Researcher: The starting design is a nanobody against a bacterial glutaredoxin.

Target sequence: MTWQLTLYSRKDCCLCEEMKGVVRQVAGRLPLEMEEIDVDSAPDLQEKYGNEVPVLFINGRKAFKYRVTEGELKKRLRRKRL

Starting nanobody: EVQLLESGGGEVQPGGSLRLSCAASGFTLSIYNMHWYRQAPGKQREWVSTIYIGVAPQYAESVKGRFTISRDNAKNTLYLQMSSLRAEDTAVYYCARRNTLKPSGDVWGQGTLVTVKP

Predicted complex (target, then binder):
């Protein structure tokens, strides 16, 4: 099973680079894909997520914002649900 | 087994309309941002439109007001409704699922040709 992540981010954003780094570390161990979206590329994205950057969605549901640890992300993705 | 299949292309006169479809298989379309791109003969592939999760879709300036992206999650299908078509809209249209961690993980359809004839 492959997880789909969406990271809403912004340029020149230290927290965004930190969260992306965590995702990259977990991607080396768990099957996940990610698309990074710059919230400043569209006004509607900026309005919706501009004050929550970075925000991470997992399979279409908001999961973390601002920070996440490698342990938290791995635990969230290892949860078995049938 | 992850696949995208475009359809609905054809010949149309200027001012005409077409609806393109992109059938997804092997994955659940509703949990991905989905994109349309196009490539005219002799040109580089260009972005057309994106449908996001939970926010309004976005469009390239050249197609705003004329094209509408949508999806039907029950049919696992992405659409591009094109109206007021112009000669410069002539291109092969592709739908795509993108992966910014691994660009080799991008999924593209084979494309569907739209020709706008005078």

With each chain numbered sequentially, how does the binder sit?

Modeller: All three binding loops take part. In CDR1, N33 and H35 hydrogen-bond to target E35. In CDR2, Y52 rests against target I37 and L45, and V55 lies along the helix carrying L45. In CDR3, R97 forms a salt bridge with target E33, while T100 pairs backbone to backbone with target M34. The structures and every shift in binding are computed, with no measurement to confirm them.

Researcher: What does the binder replacement N33I do in CDR1?

Modeller: The modelled interaction gets stronger, and this becomes the template, the best design so far. Asparagine's hydrogen bond to target E35 gives way to isoleucine's contact with target I37, suggesting that this strand suits a nonpolar partner. Elsewhere, binder V55 reaches target D44, and binder I53 leaves target G60.

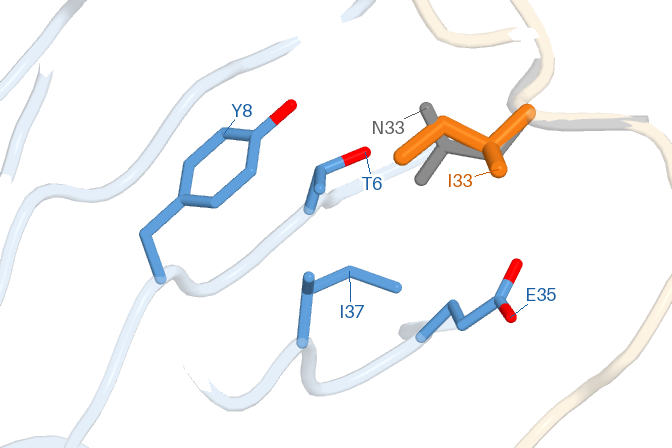
N33I beside target T6, Y8, E35 and I37, with the old side chain gray, the new one orange and target residues blue. Dashes in these pictures mark polar contacts in a single prediction; the description keeps to bonds found in a majority of the models.

Researcher: And H35K, in the same loop?

Modeller: It comes out behind the template in the prediction. Lysine turns the hydrogen bond with target E35 into a salt bridge, but binder R98 loses contact with that glutamate. Pairing charges may not repay the cost of immobilizing a flexible lysine and stripping away its water.

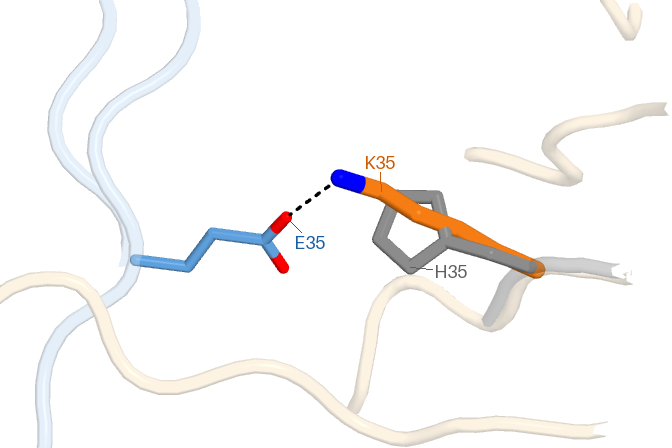
H35K beside target E35.

Researcher: How does N99T fare in CDR3?

Modeller: The predicted interaction weakens. Asparagine only grazes target E33 and M34, whereas threonine hydrogen-bonds to the M34 backbone, and binder L101 gains contact with E33. However, binder Y32 loses its hydrogen bond to E33, and binder R98 and T100 part from target E35. Those losses probably outweigh the gains.

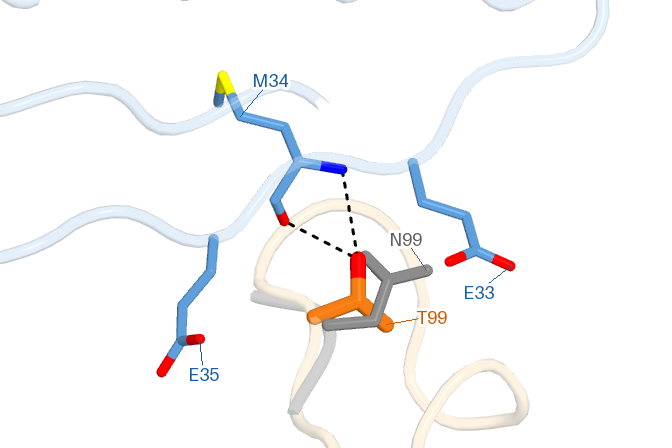
N99T with target E33, M34 and E35.

Researcher: Back in CDR1, what about I33V?

Modeller: The prediction is about level, so the template keeps isoleucine. Valine, one carbon smaller, touches target E35 instead of I37. Either compact, branched side chain seems acceptable against this strand.

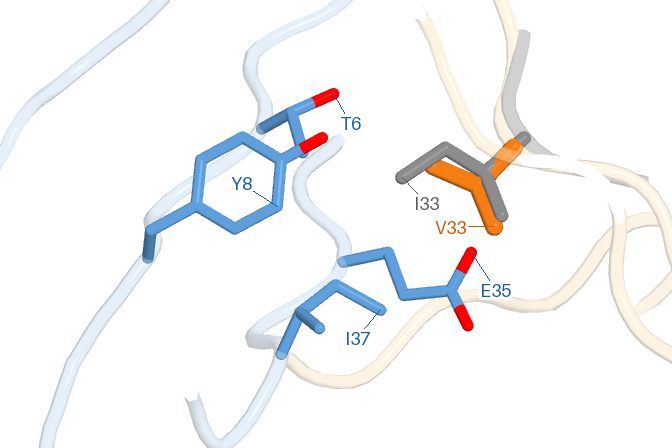
I33V among target T6, Y8, E35 and I37.

Researcher: What happens with V55Y in CDR2?

Modeller: The modelled interaction gets much weaker. Valine lies against target D44, L45, K48 and Y49. Tyrosine exchanges D44 for target Y8 and hydrogen-bonds to Y49, but binder G54 loses its backbone hydrogen bond to K48. The ring may be too bulky for the loop to settle against the helix.

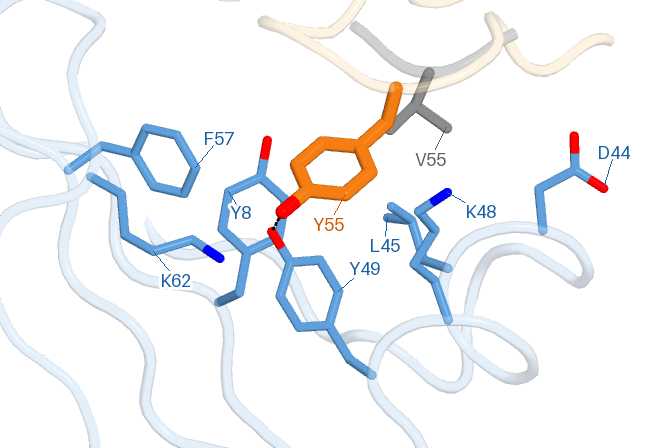
V55Y with target Y8, D44, L45, K48, Y49, F57 and K62.

Researcher: And the round with H35N in CDR1?

Modeller: That falls far behind in the prediction. The shorter asparagine scarcely reaches target E35, so histidine's hydrogen bond disappears, as does binder R98's contact there. Taken with the lysine result, this suggests that histidine's particular reach and shape matter.

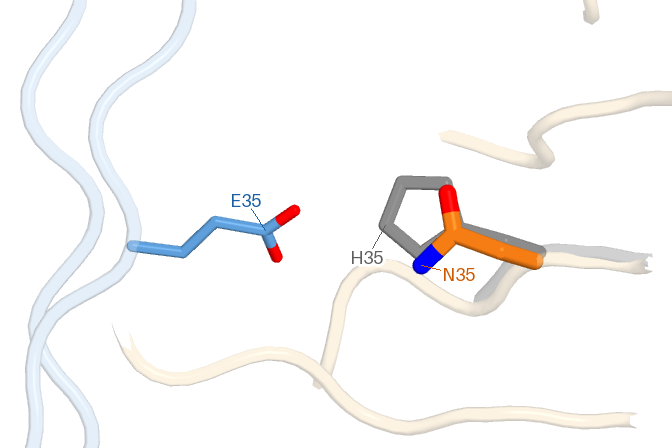
H35N next to target E35.

Researcher: What does R98H do in CDR3?

Modeller: It comes out ahead in the prediction and joins N33I in the template. Both arginine and histidine lean on target E35, but now binder I33 also meets E35, and binder N99 settles against target E33. The more compact ring may let its neighbors fit closer.

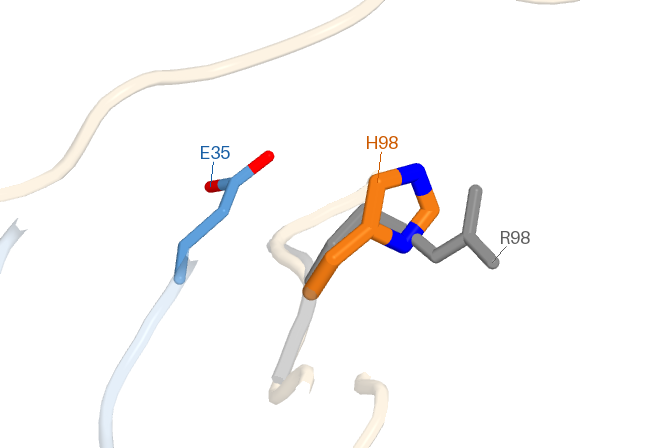
R98H alongside target E35.

Researcher: How about V55A in CDR2?

Modeller: The computed interaction strengthens, and the replacement is carried forward. Alanine keeps target L45 but gives up D44 and Y49, and binder G54 loses its backbone bond to target K48. In return, binder I33 reaches target T6 and Y8, and binder Y52 reaches target A42. Less bulk here apparently improves seating elsewhere. Since tyrosine also costs the K48 bond, that loss alone cannot explain its result.

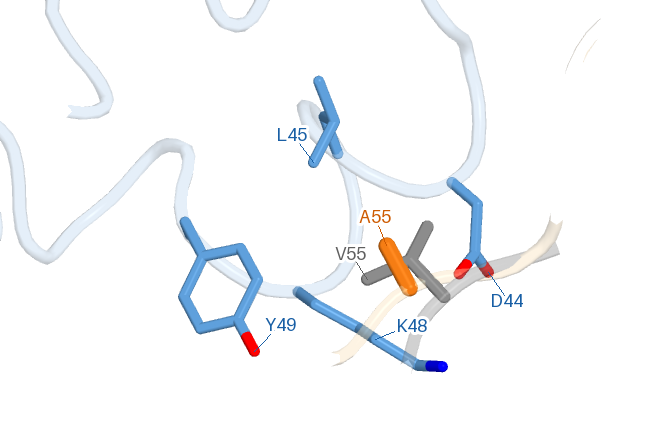
V55A with target D44, L45, K48 and Y49.

Researcher: What about G54M, next door?

Modeller: The modelled interaction is far weaker. Glycine's backbone hydrogen bond to target Y49 is exchanged for methionine's contacts with target Y8 and F57. The contacts that binder I33 and Y52 gained with V55A vanish, suggesting that the added side chain shifts the binder.

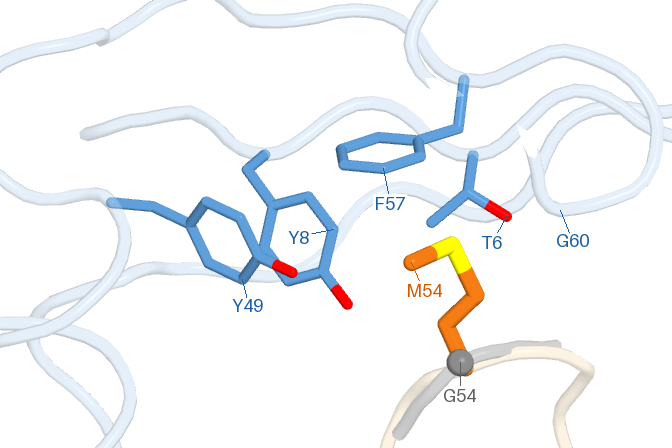
G54M near target T6, Y8, Y49, F57 and G60, with the old binder laid onto the new pose.

Researcher: How does I31V compare, in CDR1?

Modeller: It roughly ties with the template in the prediction, and I31 stays. Both side chains touch target Q4 and N59, so isoleucine's extra carbon appears to contribute little.

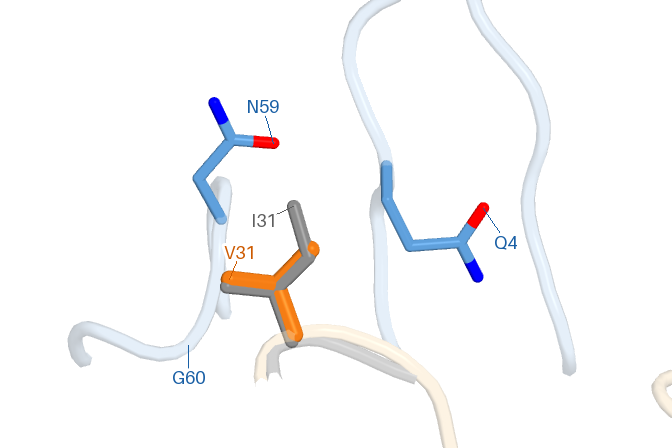
I31V beside target Q4, N59 and G60.

Researcher: And G54I in CDR2?

Modeller: The prediction puts it far behind. The backbone hydrogen bond to target Y49 survives, yet binder I33 again loses target T6 and Y8, and binder Y52 loses target A42. Keeping that bond is evidently not enough. The loop may need glycine's small size or unusual backbone freedom.

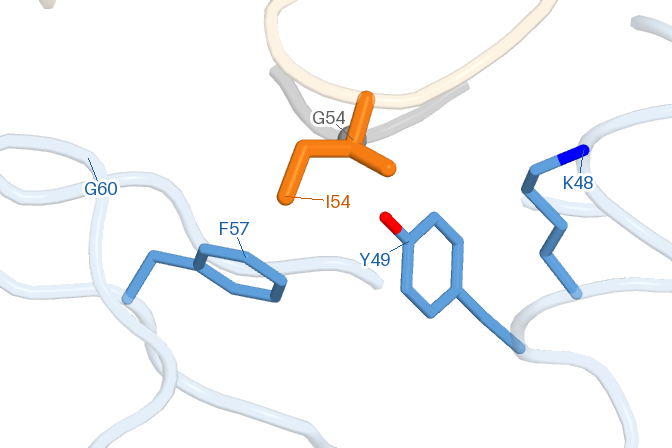
G54I with target K48, Y49, F57 and G60.

Researcher: What comes of L101I in CDR3?

Modeller: Predicted binding is essentially unchanged, and the template retains leucine. Both isomers rest on target M34, a nonpolar contact that seems indifferent to where the side chain branches.

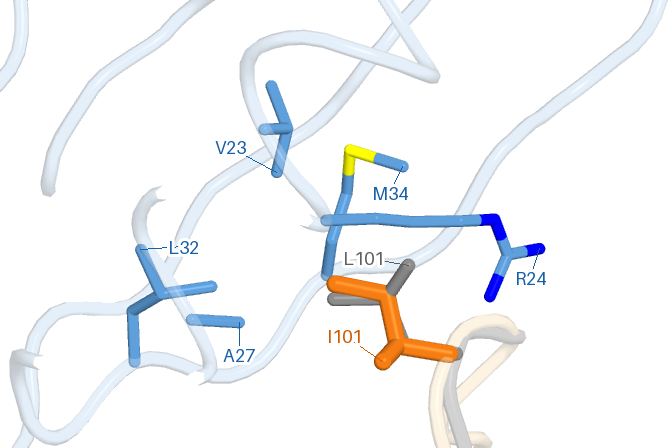
L101I among target V23, R24, A27, L32 and M34.

Researcher: And Q58S in CDR2?

Modeller: The modelled interaction holds about steady, so Q58 remains. Glutamine sits against target A42, which serine only brushes, and binder Y52 loses contact with target I37. Neither contact looks decisive in this setting.

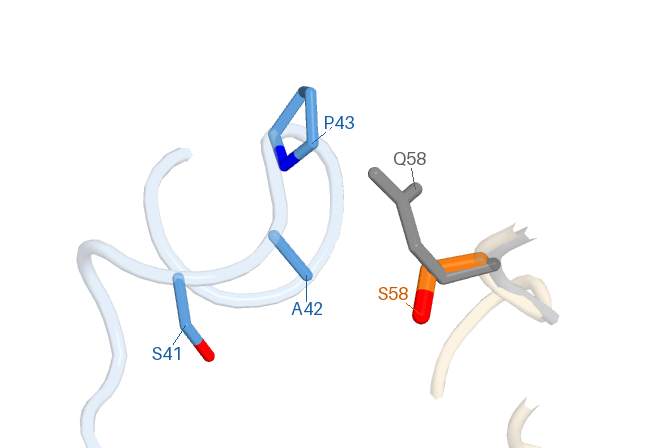
Q58S near target S41, A42 and P43.

Researcher: What does I33F do in CDR1?

Modeller: It greatly weakens the modelled interaction. Phenylalanine meets the same target residues as isoleucine: T6, Y8, E35 and I37. The differences lie in CDR2, where G54 and Q58 gain hydrogen bonds to target K48 and D44, respectively. Meanwhile, binder Y52 loses target A42, binder A55 loses target L45, and binder A56 loses its backbone bond to D44. The larger ring plausibly displaces that loop along the helix.

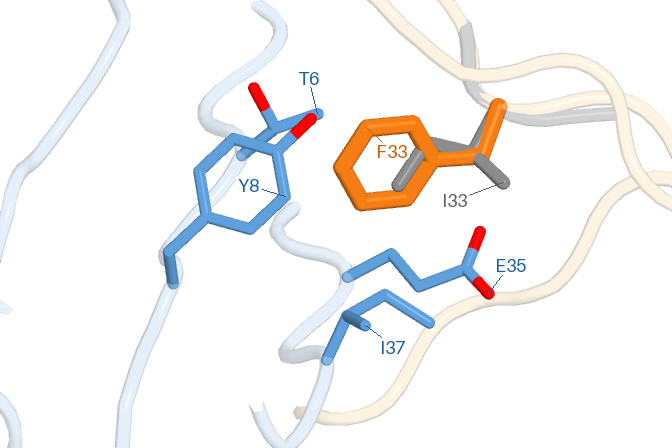
I33F with target T6, Y8, E35 and I37.

Researcher: How does I53V fare in CDR2?

Modeller: It comes out about even in the prediction, leaving the template as it is. Valine preserves the backbone hydrogen bond to target Y8 and the contacts with target F57 and G60, so the shorter branch seems sufficient.

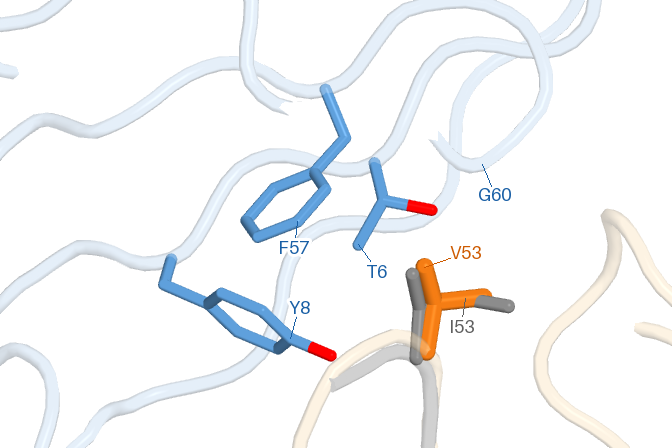
I53V beside target T6, Y8, F57 and G60.

Researcher: And G54K, in the same loop?

Modeller: The computed interaction gets much weaker. Lysine loses the backbone bond to target Y49 and merely skims target K48, Y49 and G60. Binder I33 and Y52 shed the same contacts as with methionine and isoleucine, which points to size or backbone shape more than charge.

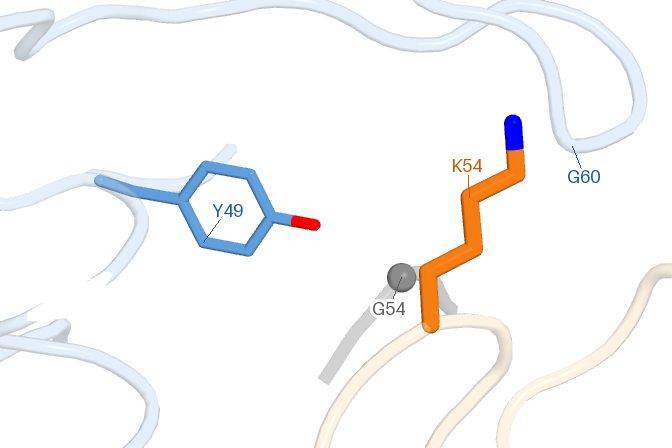
G54K near target Y49 and G60.

Researcher: Which design leads overall?

Modeller: The one carrying N33I, V55A and R98H. It comes out far ahead of the start in the prediction, with a confidently modelled interface.

Final nanobody: EVQLLESGGGEVQPGGSLRLSCAASGFTLSIYIMHWYRQAPGKQREWVSTIYIGAAPQYAESVKGRFTISRDNAKNTLYLQMSSLRAEDTAVYYCARHNTLKPSGDVWGQGTLVTVKP

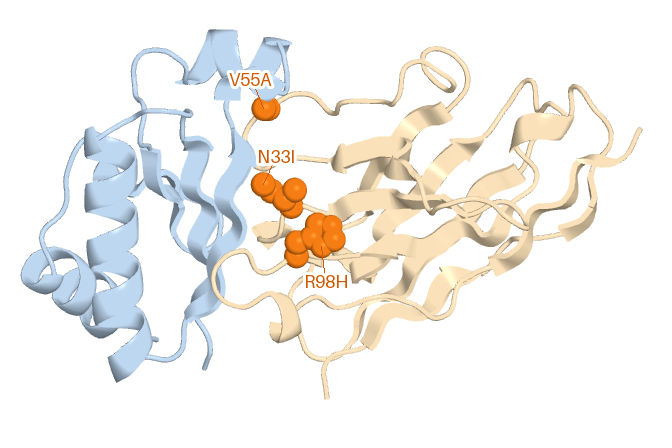
The whole final complex, with the target pale blue, the binder pale orange and side chains that differ from the start as orange spheres.

Researcher: So what does this target want from a binder?

Modeller: The predictions favor a compact, branched nonpolar residue at binder position 33, against the target's strands, and histidines at binder positions 35 and 98, around target E35. Beside the target helix, they favor a slim CDR2, with glycine at 54 and alanine at 55. Binder positions 31, 53 and 101 accept similar aliphatic residues, and 58 tolerates serine. Binder Y32, Y52, A56, R97 and T100 supply further packing and polar links, though no round varies them.

The predictions disfavor aromatic bulk at binder positions 33 and 55, sizeable side chains at 54, lysine or asparagine at 35, and threonine at 99. A new hydrogen bond or salt bridge can accompany a weaker modelled interaction, so each replacement should also be judged by what happens to the contacts around it.